# Mutations in a minibinder against an RCK C-terminal domain-containing protein

Target sequence: MGVDVAVSTPRLMSALVEEAVSVGDLVRLLRFSHGDANLVELTLPEESALAGTQVGDVQWPQDTSLVTIIRGTRVLTPTREDSLEAGDELLFVAAQAREEQLEDLLSVRKES

Starting binder: SPIDEEFEKIYEKVKKKAEGEERMAIFATVVYNVFLKFKNSGPDAEGIIKELIEVLKEIYEELQ

Co-folded model of the target and the binder:
């Protein structure tokens, strides 16, 4: 299920950075008791329709918030004007009920 | 708010202690970014911020 904060905070973050090449799969980093929400990571696929769009132009699902972009060795605090790039590790606080919508959004392909 | 101030206080300790520990500094930054989304959001966000404080305390203890 979600990852217990006490058990794996530094090891999970290290492993997740290495696992960031697991494109399209949602990884839950932390589970919050309030709001039935999780801190989750999804890596933007190369073919995603979102590659090249600005954060502020994306129709994010309700009850989700993009909190960090990890781009290679850079850790970015997103602004509305930042453009998403393929391979970005996107970190969200998201209601658990919205996680599938978020996965689907990131998986939409440019041609379709 | 008092909870926001408590978060900032522990965050500064963690940030300083994590100098030279790149992965821990990254995770502390992620925690701070979550805090920024929820600070000043009313009583419902207080619980999330308290959980973030506990995360930072655990990071700090790991860095000992």

All structures and binding outcomes here are computed, and none has been checked by experiment.

## 1. F27Y and E58T

Carrying F27Y and E58T, the binder is predicted to attach less firmly than the starting design, which remains the current lead. In binder helix 2, F27 rests against target T9, M13 and L30, whereas Y27 reaches only L12. In helix 3, E58 grazes target V5 and T9, while T58 also settles on L12. Tyrosine's hydroxyl may suit this largely nonpolar patch poorly, but the paired mutations leave the cause open.

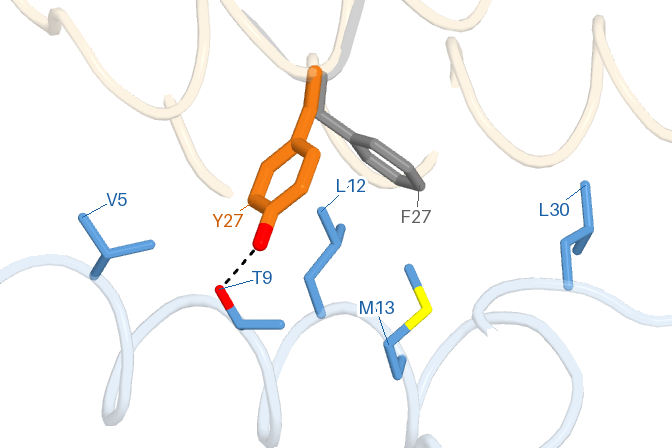
F27Y near target T9, L12, M13 and L30, with the old side chain gray, the new one orange and target residues blue. Only one of the repeated predictions is pictured each time, with dashes for its possible hydrogen bonds; only those that persist from model to model count as bonds in the text.

## 2. F27L

Computationally, the F27L binder performs comparably to the current lead, and the mutation is not kept. Leucine gives up target T9 and L30 and lies against L12, M13 and L16 on the target helix, while binder V55 picks up L30. One set of hydrophobic contacts seems to replace another, so an aromatic ring appears dispensable here.

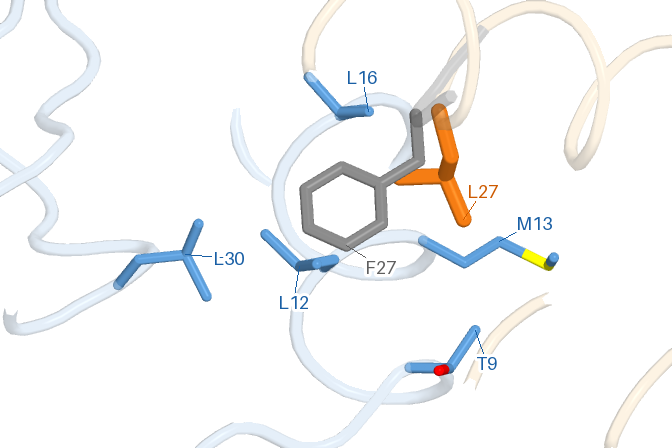
F27L beside target T9, L12, M13, L16 and L30.

## 3. N33S and I48F

With N33S and I48F, modelled binding is about as strong as in the current lead, which stays in place. Binder N33 hydrogen-bonds to the backbone of target V67 and to T68 and T77, all of which the shorter serine only brushes. In helix 3, F48 preserves the contact of I48 with target F32 and adds H34. The added packing may offset the lost hydrogen bonds, or both changes may matter little.

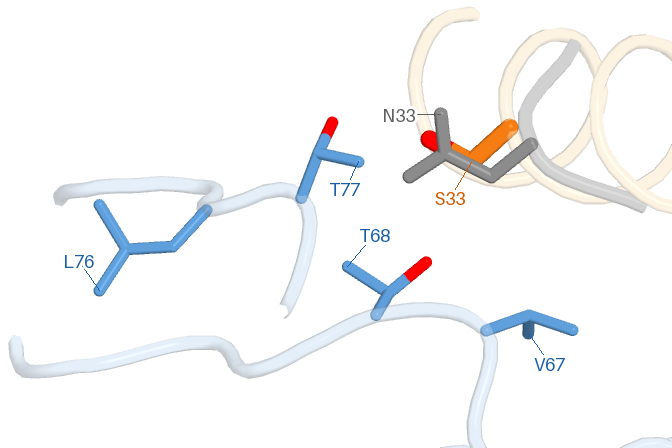
N33S beside target V67, T68, L76 and T77.

## 4. F27Y

Carrying F27Y alone, the binder is expected to hold the target less firmly than the current lead, and the mutation is rejected. No reliable bound arrangement emerges, so the contacts of Y27 cannot be described. Since the hydroxyl is the only difference, its bulk or the cost of burying it near target M13 and L30 is a plausible cause.

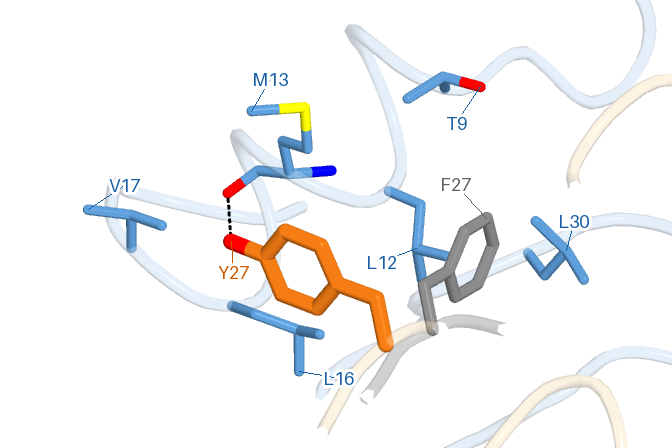
F27Y among target T9, L12, M13, L16 and L30.

## 5. R23A and V34L

In the calculations, R23A with V34L compares unfavorably with the current lead, and both are dropped. Binder R23 makes only glancing contact with target M13 and S14, while V34 sits against V67 and V93 in the target's strands. The variant's placement is uncertain. Leucine may crowd those valines, though the loss of arginine could also contribute.

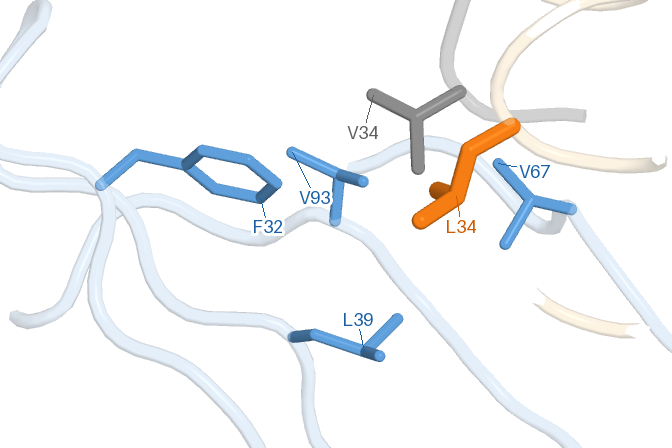
V34L beside target F32, L39, V67 and V93.

## 6. V30N

V30N gives much weaker predicted binding than the current lead and is discarded. Binder V30, in the middle of helix 2, nestles against target L39, T68 and L91, and with asparagine the model finds no convincing complex. An amide pays to shed water, and these mostly nonpolar neighbors probably offer little in return.

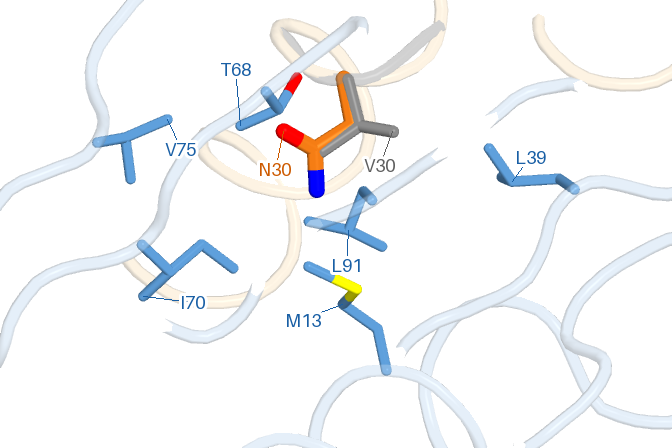
V30N, overlaid on the earlier design's pose, near target L39, T68, I70 and L91.

## 7. F27P

Carrying F27P, the binder is predicted to attach more firmly and becomes the current lead. Proline exchanges the phenylalanine's contacts with target T9, M13 and L30 for L12, M13 and L16. Binder I26 and V30 now reach target L16 as well, which they do not with leucine at position 27. Although proline often disrupts helices, its compact nonpolar ring may let this early part of helix 2 settle closer to the target.

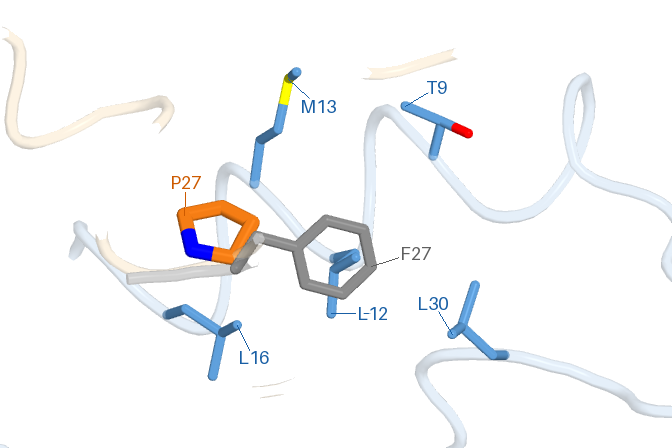
F27P beside target T9, L12, M13, L16 and L30.

## 8. L52E and E54T

Computationally, the binder with L52E and E54T fares far worse than the current lead, and neither mutation is retained. In helix 3, L52 leans on target F32, whereas E54 has no consistent partner on the target. The variant cannot be placed with confidence. Putting a charge against the phenyl ring is the likelier problem, although neither mutation is tested alone.

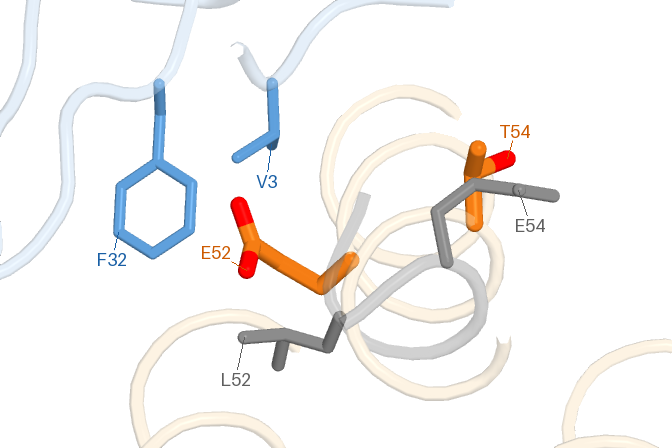
L52E and E54T, overlaid on the earlier design's pose, with target V3 and F32.

## 9. V55I

With V55I, predicted binding roughly matches the current lead, and valine is kept. Both side chains rest on target L30, and binder I26 gains a contact with target V17. This part of helix 3 apparently has room for an extra carbon but gains little from it.

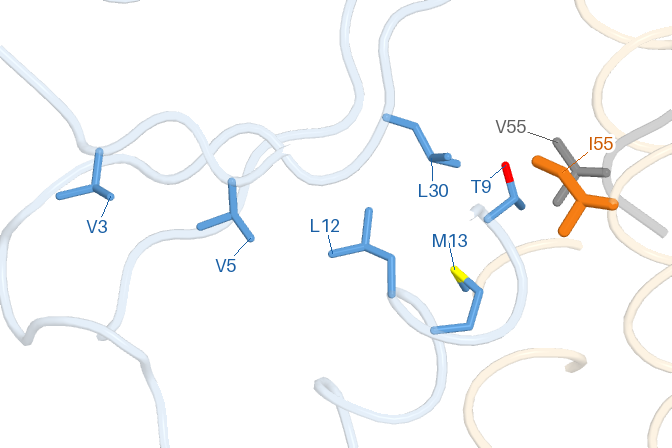
V55I near target T9, L12, M13 and L30.

## 10. I26E and E58Q

Carrying I26E and E58Q, the binder is expected to attach less firmly, so the current lead stands. Binder I26 spans L16 on the target helix and V75 on a strand. Glutamate keeps only V75, and binder V30 also loses L16. Q58 lacks even the faint contact of E58 with target T9. Reduced nonpolar cover of L16 is a reasonable explanation, though the two effects are not separated.

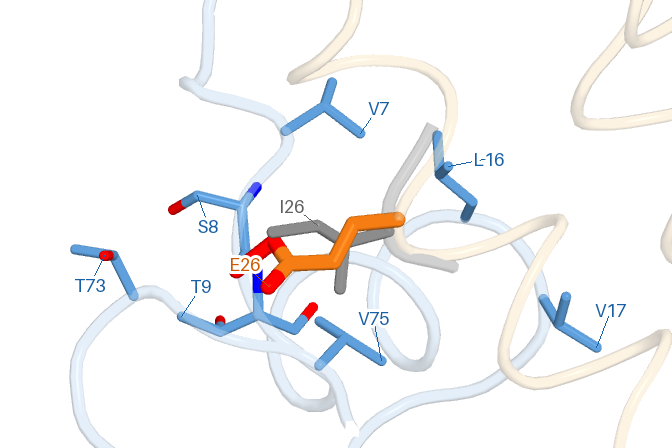
I26E near target L16, V17, T73 and V75.

## 11. V30F and K37I

In the model, V30F with K37I compares very poorly with the current lead, and the pair is rejected. Binder V30 fits against target L16 and L91, and K37 lies along S65 and V67. No dependable pose remains after the substitutions. Together with V30N, this suggests that position 30 needs a side chain both small and nonpolar, but K37I may share responsibility.

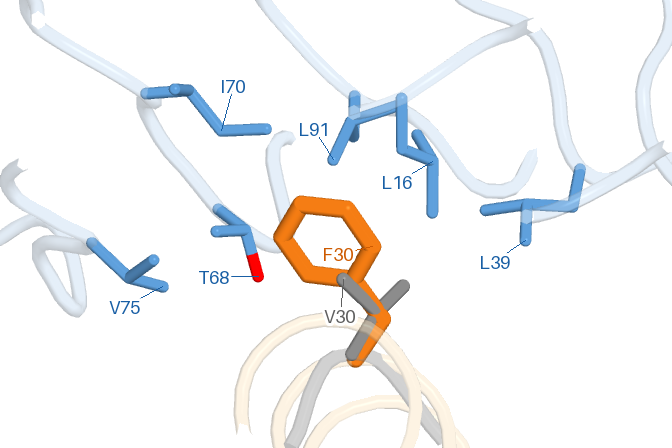
V30F among target L16, L39, T68, I70 and L91.

## 12. K37H and E46D

K37H with E46D binds more strongly in the prediction, and this variant becomes the current lead. H37 retains target V67 and trades S65 for V93, while position 46 has no lasting target contact in either form. Binder R23 gains target V17, and binder V34 gains L39. A mostly neutral ring may suit the two target valines better than lysine does, though an indirect contribution from D46 is possible.

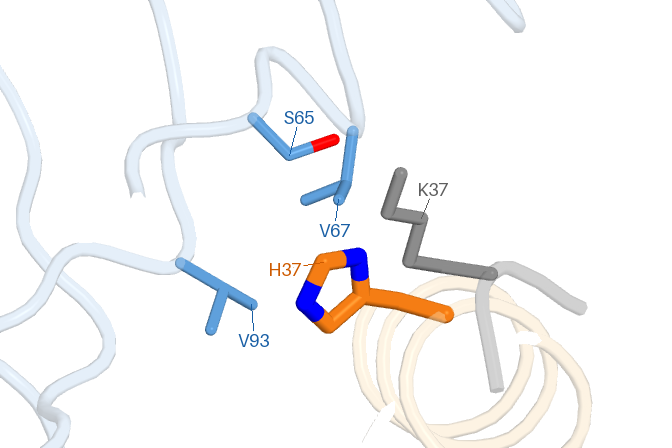
K37H beside target S65, V67 and V93.

## 13. I26Y and E58F

Carrying I26Y and E58F, the binder is predicted to attach far less firmly, leaving the current lead unchanged. Y26 keeps target V75, touches T73 and hydrogen-bonds to its backbone, but abandons L16. F58 still contacts target T9 but cannot make the hydrogen bond that E58 now forms there. The new interactions apparently fail to offset these losses, and either bulky ring could be responsible.

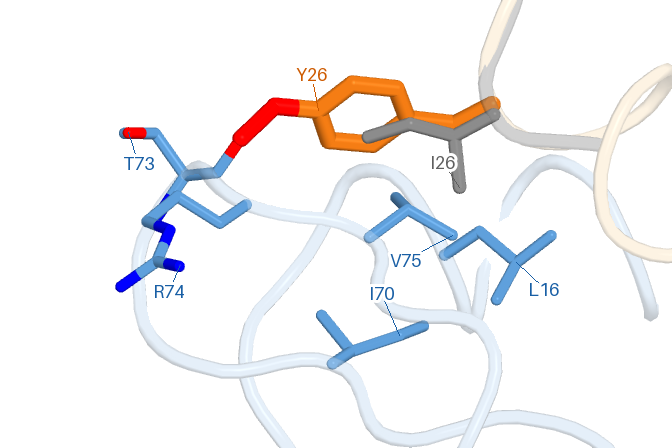
I26Y near target L16, I70, T73 and V75.

## 14. I10Q

Computationally, the I10Q binder compares favorably with the current lead and replaces it. Position 10 lies in helix 1, and neither residue engages the target consistently. Elsewhere, binder E22 gains packing and a hydrogen bond with target T73, and R23 meets target E19, while binder M24 loses target M13. The effect seems indirect, perhaps a shift in how the binder's helices sit, and the contacts do not reveal its origin.

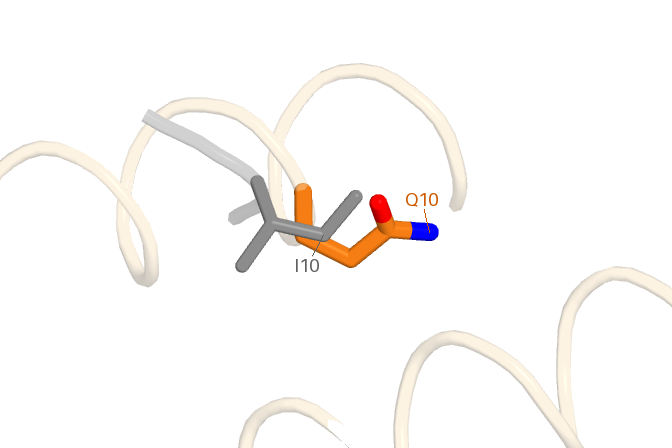
I10Q, with no target residue near enough to be drawn.

## 15. T29E and P43A

With T29E and P43A, modelled binding is stronger than in the current lead, and both are carried forward. E29 lies against target V75 as threonine does, position 43 sits in a binder loop without regular target contact, and binder I26 gains target T73. These small differences hardly explain the result. Glutamate favors helices more than threonine does, and alanine frees the loop backbone, so either could help through the binder's own structure.

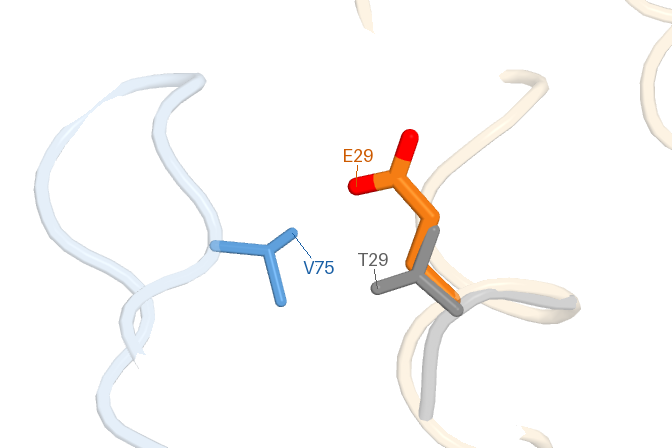
T29E beside target V75.

## 16. E58V and I59W

Carrying E58V and I59W, the binder is expected to attach less firmly than the current lead, and both are rejected. V58 touches target V5 and T9 but forfeits the hydrogen bond to T9. Binder I59 rests on target L12 and M13, whereas tryptophan shifts to M13 and V17. Binder I26 also loses target I70, and binder E62 loses M13. The large indole may disturb the fit, although the missing hydrogen bond could matter too.

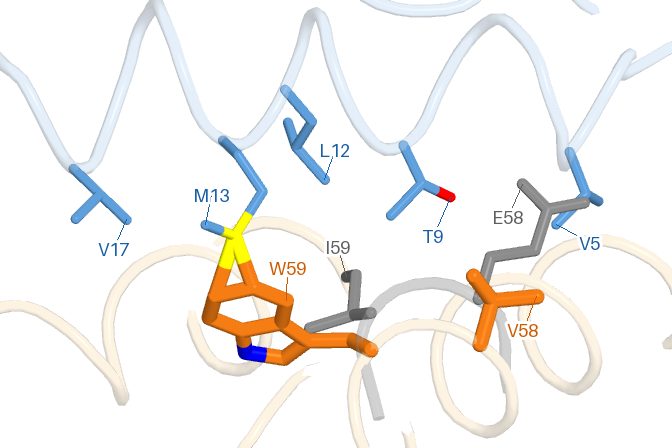
I59W and E58V near target V5, T9, L12, M13 and V17.

## The final design and the target's preferences

The best design is that of trial 15, which combines I10Q, F27P, T29E, K37H, P43A and E46D. Its interface is modelled with confidence, and its predicted binding is far better than that of the starting design.

Final binder: SPIDEEFEKQYEKVKKKAEGEERMAIPAEVVYNVFLHFKNSGADADGIIKELIEVLKEIYEELQ

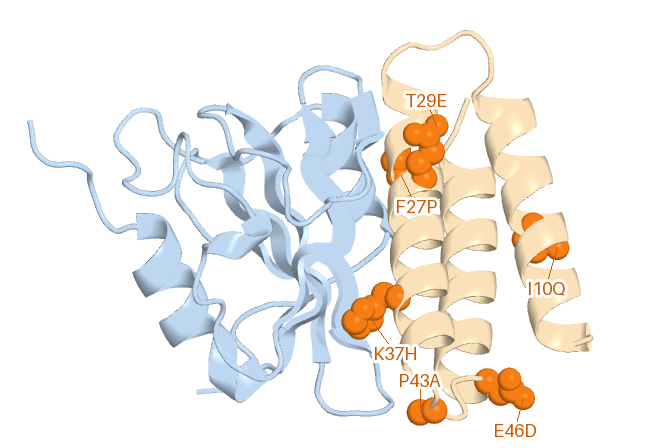
The whole final complex, with the target pale blue, the binder pale orange and side chains that differ from the start as orange spheres.

The predictions favor a close, mostly nonpolar fit of binder helix 2 across the target's helix and strands. Position 27 does best with compact proline against target M13, L16 and V17, with leucine and phenylalanine behind it and tyrosine worse still. Position 30 favors small, hydrophobic valine against target L16 and L91. The best design also keeps I26 on target I70 and V75, and places V34 and H37 around target V93. In helix 3, aliphatic side chains appear suitable, with L52 on target F32, valine or isoleucine at 55 on target L30, and I59 on target L12 and M13.

Polar contacts accompany this core. Binder R23 forms salt bridges with target E19 and E89, N33 hydrogen-bonds to target V67 and T68, E51 to target S33 and H34, and E58 to target T9. Their individual worth is untested, and N33 can be replaced without evident cost when I48F is present.

The predictions most directly disfavor asparagine at binder position 30 and tyrosine at 27. With less certainty, because the evidence comes from paired mutations, they also argue against negative charge at 26 or 52, larger side chains at 26, 30, 34 or 59, and replacing E58.